Antibody mutations at the surface of Alicyclobacillus cytochrome c oxidase subunit 2

The binder covered a surface of Alicyclobacillus cytochrome c oxidase subunit 2 made of two neighbouring patches. One consisted of small side chains on strands, bordered by a glutamine-bearing loop. The other was a loop carrying an aspartate and a tyrosine, followed by a histidine in a helix. All structures and binding effects described here were computed with a model, and none was measured.

Target sequence: MKWLWLGVAAAAGLAAGCGAASSGGNTAPPADAVKVNVEASNWKWTIDKTTFKVGQPIDFRVRATEGAHGFSIAGTNINQTVAQGQDPVDVVWKPDKPGTYTIQCDVYCGTGHGSMQTQITVTP

Starting antibody Fv: VH: QVQLVQSGAEVKKPGASVKVSCKASGYTSTRHSTNWVRQAPGQGLEWMGDIYDFVPYAQYDKKFQGRVTMTRDTSISTAYMELSRLRSDDTAVYYCARMPVRTNLPKGMQVWGQGTTVTVSS VL: DIQMTQSPSFLSASVGDRVTITCRASQGIESYLAWYQQKPEKAPKRLIYAASKLSSGVPSRFSGSGSGTEFTLTISSLQPEDFATYYCQQDFDQYRTFGQGTKLEIK

Predicted starting complex, target first:
Amino acid sequence: MKWLWLGVAAAAGLAAGCGAASSGGNTAPPADAVKVNVEASNWKWTIDKTTFKVGQPIDFRVRATEGAHGFSIAGTNINQTVAQGQDPVDVVWKPDKPGTYTIQCDVYCGTGHGSMQTQITVTP
Amino acid sequence: QVQLVQSGAEVKKPGASVKVSCKASGYTSTRHSTNWVRQAPGQGLEWMGDIYDFVPYAQYDKKFQGRVTMTRDTSISTAYMELSRLRSDDTAVYYCARMPVRTNLPKGMQVWGQGTTVTVSS
Amino acid sequence: DIQMTQSPSFLSASVGDRVTITCRASQGIESYLAWYQQKPEKAPKRLIYAASKLSSGVPSRFSGSGSGTEFTLTISSLQPEDFATYYCQQDFDQYRTFGQGTKLEIK
């Protein structure tokens, strides 16, 4: 299955001084990204680091051990589907505002779907 | 608007396998599952399983576990259901149906194929 | 496994009658229930989803209610084209179990 739907912020803009730095094609995680393992089971997110700083790129390595789930960060365009039996998927996010963010499931995944969420914190 | 078009009727002998196709056309959404539902002559609807459009994940009712395989070919927007070791009581109309799964509110099976008659006889 | 039981299995009614079909779940399913209409030799058509929400294009004489274990489909004034078999279906536990159906004949 080819990821073609990652409709994340299309930054590439004509800007005075600084155009979009990124040209499509290669989207390897930034070298300075904090790597974070994220695991979906029925019905829980397990995350090995939950506190981050504004401006720090985060490389979420997302996988499912059970079922199919949608990794979503509320209030952002981050949305990645994962299912059991697949290799982990890298999801890169660079938070630009401090706050508490909810990680939730946006693919209906059964009886625990409505409670399948956890929180992460972004500090100044 | 989405339409589901299924492969044509099949006549099989006991012990054989059948593979039914279900092609989606007209409109695409990446957040659905394709469900397979069968109906024996004069009987009710029986859910067999589903496969997600956007990840290689299928789940089966336990009655069919071990005899059914659901697959998809995303390049041609087609789902498949294969039922093996057929017996006479597998004679039925087999339907595919699409159900949205990107939702907190289950919406049921919105779009149905026309059905595929499979007859299993000696 | 969640079992869905419809009643009655068979119903005969006249044009203009109010008809009620019930569906009982073997355990609580909240509002995760859909109703389908199936005419002879045709695929089912979704009437109601989420227990009470009317599908687009379905006449307003159809309504659904209930939650938990008890659900109803009501046809407020039966029309000749409502001759069909009606099925409930749950989607609470990811296994989409159907009731056995209710055949409605118009007399």
């Amino acid at each position: 299955m080819k990821w073609l739907w990652l409709g994340v912020a299309a930054a590439a803009g004509l800007a005075a001084g600084c155009g979009a730095a990124s040209s499509g094609g290669n989207t390897a995680p930034p070298a300075d990204a904090v790597k974070v393992n994220v695991e979906a089971s029925n019905w829980k997110w397990t995350i090995d680091k939950t506190t981050f700083k504004v401006g720090q790129p985060i490389d979420f390595r997302v996988r499912a051990t059970e079922g199919a789930h949608g990794f979503s960060i509320a209030g952002t365009n981050i949305n990645q589907t994962v299912a059991q039996g697949q290799d982990p998927v890298d999801v890169v996010w660079k938070p630009d505002k401090p706050g508490t963010y909810t990680i939730q499931c946006d693919v209906y995944c059964g009886t625990g779907h409505g409670s399948m969420q956890t929180q992460i914190t972004v500090t100044p | 608007q989405v339409q589901l078009v299924q492969s044509g009727a099949e006549v099989k002998k006991p012990g054989a396998s059948v593979k039914v196709s279900c092609k989606a056309s007209g409109y695409t959404s990446t957040r659905h599952s394709t469900n397979w539902v069968r109906q024996a002559p004069g009987q009710g609807l029986e859910w067999m399983g589903d496969i997600y459009d956007f990840v290689p994940y299928a789940q089966y009712d336990k009655k069919f576990q071990g005899r059914v395989t659901m697959t998809r070919d995303t390049s041609i927007s087609t789902a498949y259901m294969e039922l093996s070791r057929l017996r006479s009581d597998d004679t039925a109309v087999y339907y595919c149906a699409r159900m949205p799964v990107r939702t907190n509110l289950p919406k049921g099976m919105q779009v149905w194929g026309q059905g595929t008659t499979v007859t299993v006889s000696s | 496994d969640i079992q869905m039981t419809q009643s009655p299995s068979f119903l005969s009614a006249s044009v203009g009658d109010r008809v009620t079909i019930t569906c009982r779940a073997s355990q609580g399913i909240e509002s995760y229930l859909a109703w389908y209409q199936q005419k002879p030799e045709k695929a089912p058509k979704r009437l109601i989803y989420a227990a009470s929400k009317l599908s687009s294009g379905v006449p307003s004489r159809f309504s659904g209610s209930g939650s938990g274990t008890e659900f109803t489909l009501t046809i407020s004034s039966l029309q000749p084209e409502d001759f069909a078999t009606y099925y409930c279906q749950q989607d609470f536990d990811q296994y989409r179990t159907f009731g056995q159906g209710t055949k409605l004949e118009i007399k």

Binder residues carry H: for the heavy chain or L: for the light chain, and target residues have no prefix. Numbering is sequential along each chain.

With H:D53M + H:Y57F + L:Q94W, the binder's predicted hold loosened relative to the start. H:Tyr57 had lain across Gly67, Ala68, Ala83 and Gln84, L:Gln94 had hydrogen-bonded to the Cys109 backbone, and H:Asp53 had made no lasting contact. The variant could not be placed reliably, so the missing hydroxyl and the bulky tryptophan were only possible causes.

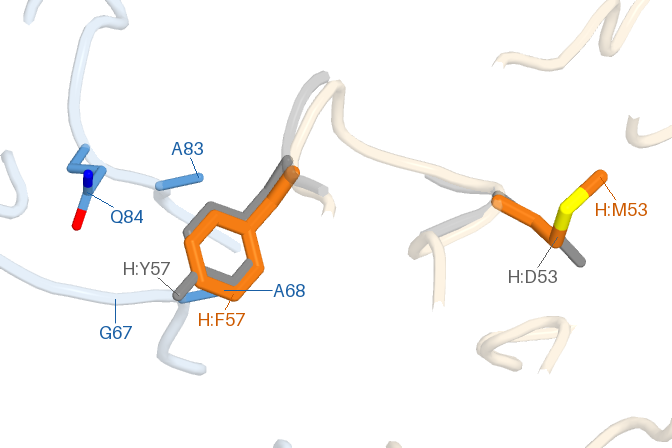
H:Y57F + H:D53M beside Gly67, Ala68, Ala83 and Gln84, with old side chains gray, new ones orange and target residues blue. These views use one predicted model apiece and draw its polar contacts as dashes; the discussion ignores those that don't recur across predictions.

For H:V55S + H:P56N + H:N104F, binding was expected to decrease relative to the start. These mutations put polar groups where H:Val55 and H:Pro56 had rested against Ala83 and Gln86, and removed the amide that bonded to His113. Either change could have mismatched the surface, but the modelled complex was too uncertain to tell.

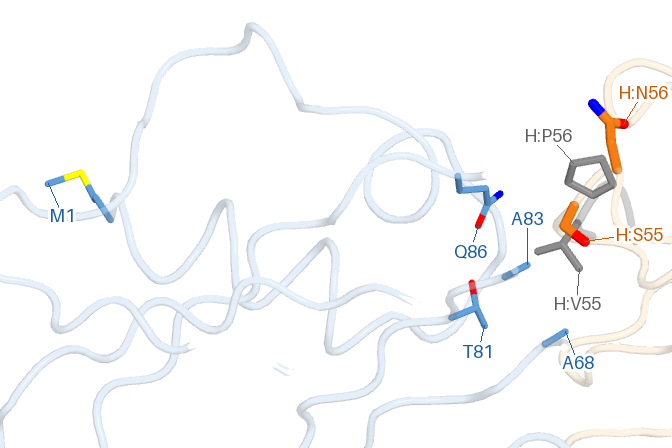
H:V55S + H:P56N with target Ala68, Thr81, Ala83 and Gln86.

After H:D53I + L:D91Y, predicted binding improved, making this the best design so far. Neither residue at H:53 held a steady contact. L:Tyr91 only grazed Tyr108, where the aspartate had made a backbone hydrogen bond, and L:Gln94 left Cys109 and Gly110. Meanwhile H:Thr103 gained a main-chain hydrogen bond with Asp106. Removing two negative charges may have suited a site containing that aspartate, though neither mutation was tested alone.

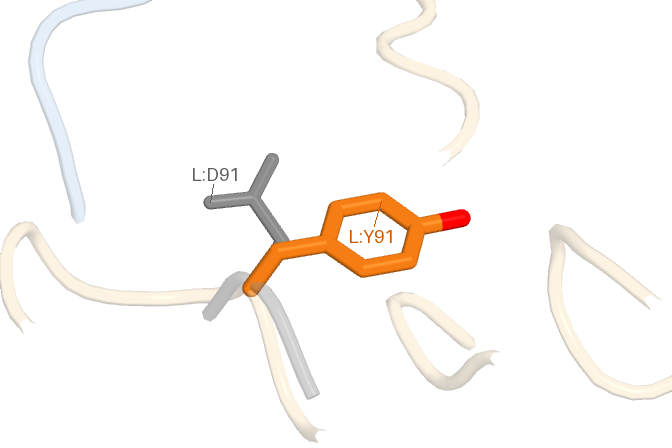
L:D91Y, with no target residue near enough to be drawn.

With H:Y52W + H:T103N + L:F92W added to that design, the modelled hold loosened. Each new residue kept its predecessor's partners: Ala68 and Val107 for H:Trp52, Asp106 for H:Asn103, and Tyr108 and Thr111 for L:Trp92. However, H:Phe54 lost Val107 and H:Arg102 lost Asn79 and Thr81, while H:Arg31 reached Asn79, Asp106 and Val107. The larger rings may have displaced neighbours without gaining partners of their own.

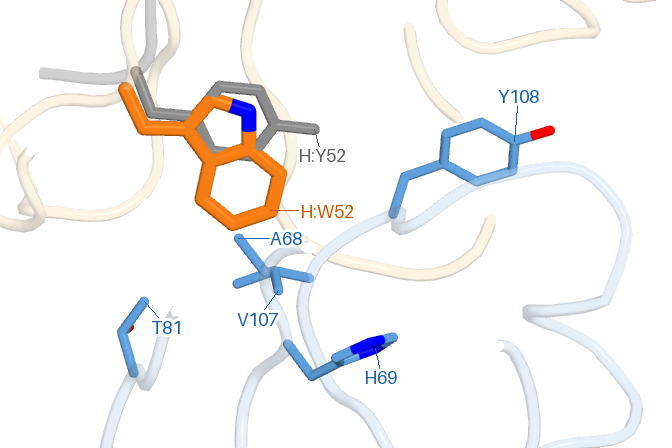
H:Y52W with target Ala68, His69, Thr81, Val107 and Tyr108.

The H:T103A + H:N104G design was expected to bind less well than the best design so far. Alanine kept the main-chain bond to Asp106, but glycine had no side chain to bond with His113. H:Arg102 again left Asn79 and Thr81 as H:Arg31 engaged Asn79 and Asp106. The lost histidine bond and a more flexible loop were plausible costs.

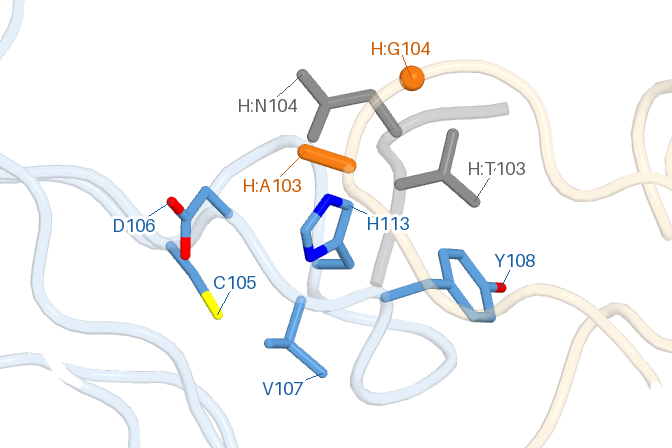
H:T103A + H:N104G with target Asp106, Tyr108 and His113.

After H:P56D + H:T103A, predicted binding fell below the best design so far. H:Asp56 gave up the proline's close fit against Gln86, although H:Val55 gained a backbone hydrogen bond there. H:Ala103 no longer bonded to Asp106, and H:Arg102 lost Thr81 and ceded Asn79 to H:Arg31. Looser contact on both patches may have outweighed the new bonds.

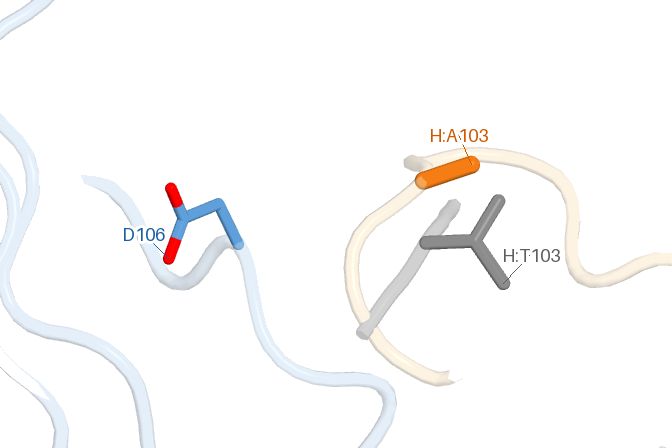
H:T103A beside target Asp106.

With H:H32N + H:P56D + H:T103A, the computed hold was also looser than in the best design so far. Position H:32 had no steady partner before or after. The changes around Gln86 recurred, but H:Ala103 kept its bond to Asp106, so losing that bond could not explain both results. H:Arg31 engaged Asn79 and Asp106, and H:Arg102 left Asn79 and Thr81, a loss shared with the preceding three designs and a possible common cause.

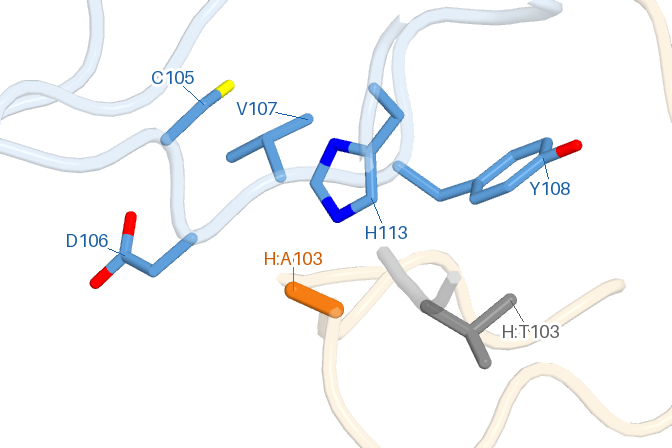
H:T103A with target Cys105, Asp106, Val107, Tyr108 and His113.

Once H:S33T + H:P56D + L:Q94V was introduced, binding was expected to increase, and this became the best design so far. L:Val94 settled against Cys109, where the glutamine had no longer made steady contact, while H:Thr33 had no target partner. The binder shifted, bringing L:Asp93 against Thr111 and adding hydrogen bonds from H:Val55 to Gln86 and from H:Tyr57 to Gln84. H:Arg102 lost Thr81, and H:Thr103 lost its Asp106 bond. A compact nonpolar valine plausibly suited the cysteine, though its effect was not isolated. H:P56D had now accompanied both losses and a gain.

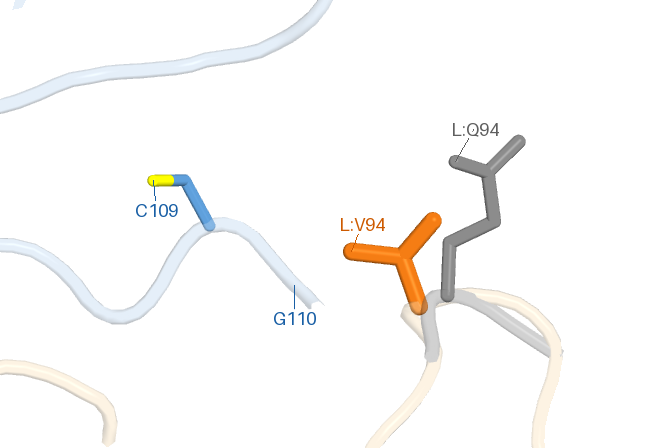
L:Q94V beside target Cys109 and Gly110, with the old binder overlaid on the new pose.

After H:Y27W + H:F54L, predicted binding was about unchanged from the best design so far, and neither mutation was kept. H:Leu54 touched Thr81, whereas the phenylalanine had no steady contact at this stage, and H:27 stayed off the interface. As the binder moved, H:Tyr52 bonded to the Tyr108 backbone, but Thr111 lost its main-chain bond to L:Phe92 and its contact with L:Asp93. Gains and losses may have cancelled.

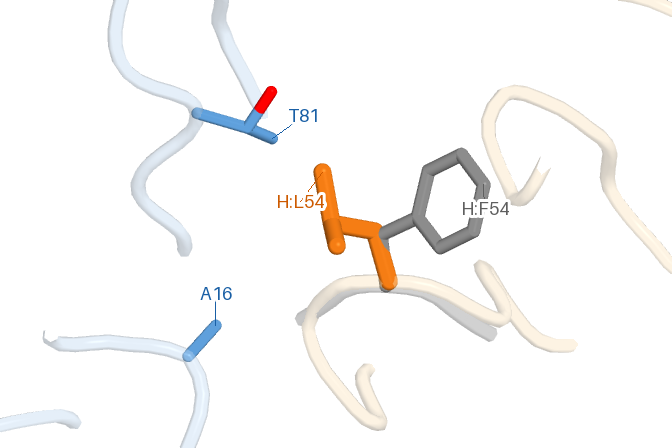
H:F54L with target Ala16 and Thr81, with the old binder overlaid on the new pose.

With H:Y57G + H:P106Y + L:F92S, the predicted hold became far looser than in the best design so far. The mutations removed the ring covering the strand patch and the ring against Thr111, and put a much larger residue where H:Pro106 had met Tyr108. No dependable bound arrangement emerged. Losing aromatic cover on both patches was a likely cause, inseparable here from possible crowding at Tyr108.

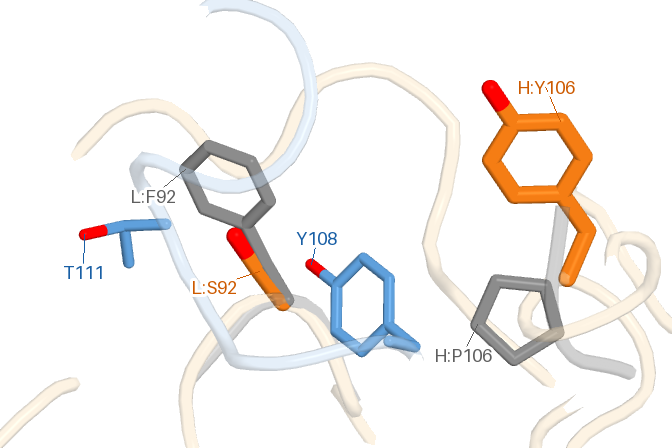
L:F92S + H:P106Y near target Tyr108 and Thr111, with the variant overlaid on the earlier pose.

For H:F54I + H:R98T + L:D93N, binding was expected to drop far below the best design so far. H:Ile54 reached Thr81 and H:Tyr52 bonded to the Tyr108 backbone, much as in the leucine design. In this shifted pose, however, L:Tyr32 lost Tyr108, L:Val94 lost Cys109, and L:Asn93 only brushed Thr111. Neither residue at H:98 had a steady target contact, but the arginine may have supported the third heavy-chain loop from its base.

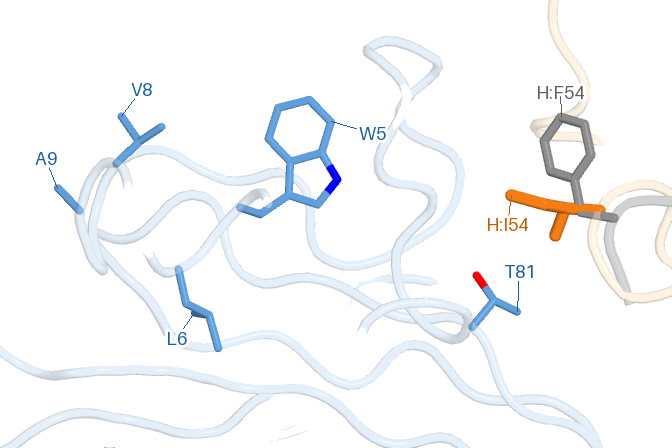
H:F54I with target Trp5, Leu6, Val8, Ala9 and Thr81.

After H:T28F + H:S29D + H:V55Y, computed binding was greatly reduced from the best design so far. H:Tyr55 kept the valine's contacts with Thr81 and Ala83, also lay against Val82 and Gln86, and bonded to the Thr81 backbone. The other two positions had no steady partners. The binder shifted, restoring the H:Thr103 bond to Asp106 but separating H:Tyr52 from Val107 and breaking the L:Phe92 bond to Thr111. The tyrosine may have forced that shift, although the contacts did not fully explain so large a drop.

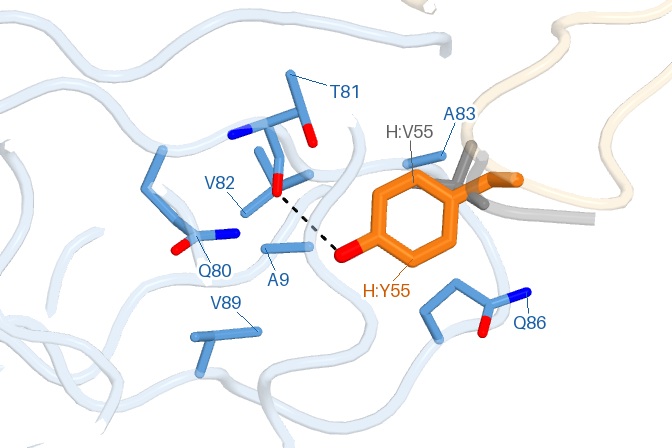
H:V55Y with target Thr81, Val82, Ala83 and Gln86.

With H:T34I + H:I53T + H:P100V, the predicted hold tightened, and this became the best design so far. None of these positions made steady target contact before or after. Elsewhere, H:Asn104 regained its hydrogen bond to His113, H:Asp56 took over the backbone bond to Gln86 from H:Val55, and H:Tyr52 lost Val107. The benefit was probably indirect, through the shape or support of the heavy-chain loops.

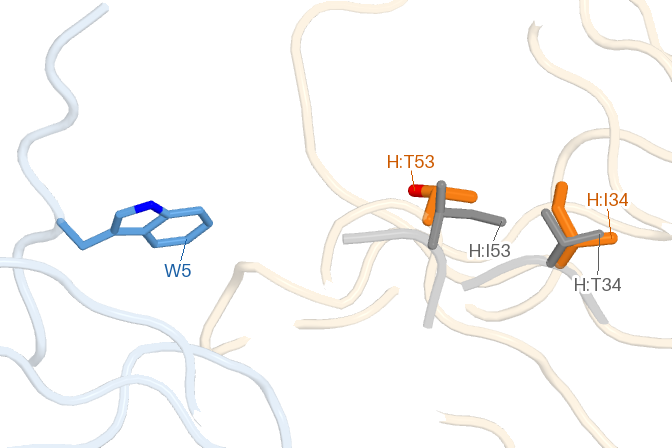
H:I53T + H:T34I with target Trp5.

For H:R102K + H:T103A, binding was expected to stay about level with the best design so far, and the pair was not kept. Lysine did not retain the arginine's salt bridge to Asp106, and H:Asn104 lost its His113 bond as the binder moved. H:Ala103 lay closer to Asp106 than the threonine had and made a main-chain bond with it, which may have compensated.

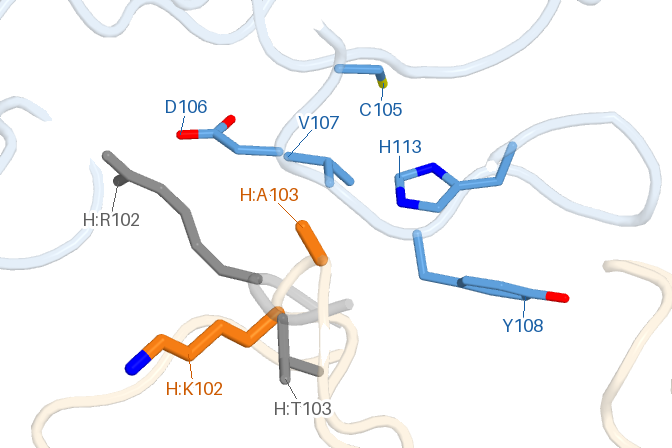
H:R102K + H:T103A near target Asp106, Tyr108 and His113, with the old binder overlaid on the new pose.

The best design overall differed from the start by H:S33T + H:T34I + H:D53T + H:P56D + H:P100V + L:D91Y + L:Q94V. It was predicted to bind far better, with a confidently modelled interface.

Final sequence: VH: QVQLVQSGAEVKKPGASVKVSCKASGYTSTRHTINWVRQAPGQGLEWMGDIYTFVDYAQYDKKFQGRVTMTRDTSISTAYMELSRLRSDDTAVYYCARMVVRTNLPKGMQVWGQGTTVTVSS VL: DIQMTQSPSFLSASVGDRVTITCRASQGIESYLAWYQQKPEKAPKRLIYAASKLSSGVPSRFSGSGSGTEFTLTISSLQPEDFATYYCQQYFDVYRTFGQGTKLEIK

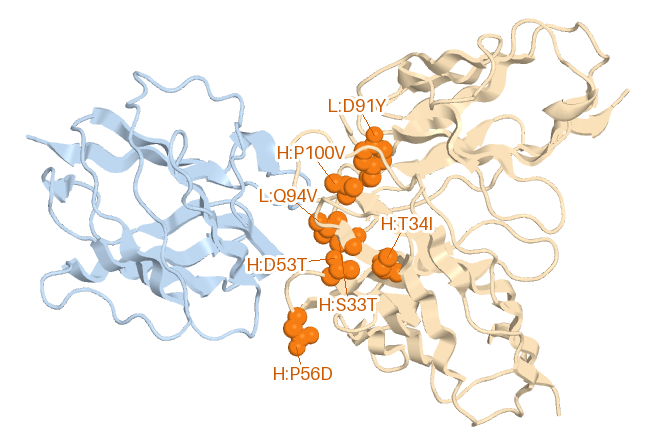
The final complex, with the target pale blue, the binder pale orange and side chains that differ from the start as orange spheres.

On the strand patch, the predictions favored a broad aromatic ring, H:Tyr57, over the small Gly67, Ala68 and Ala83. Beside it were H:Tyr52, a compact H:Val55, and a hydrophobic phenylalanine or leucine at H:54. On the loop, they favored H:Pro106 and L:Tyr32 against Tyr108, aromatic L:Phe92 with L:Asp93 at Thr111, and small, nonpolar L:Val94 at Cys109. Backbone hydrogen bonds involving H:Asp56, H:Val101 and L:Phe92 completed the fit, along with the H:Asn104 amide at His113 and the H:Arg102 charge at Asp106, although one design lost those last two interactions and stayed level.

The predictions disfavored designs that stripped the rings from H:57 and L:92, added bulk at H:52, H:55, L:92 or L:94, or replaced H:Arg98, though each of these changes came with other mutations. Extra contact on the strands brought no predicted gain when the light chain slipped on the loop. The favored designs kept both patches engaged, and each carried mutations at positions with no steady target contact.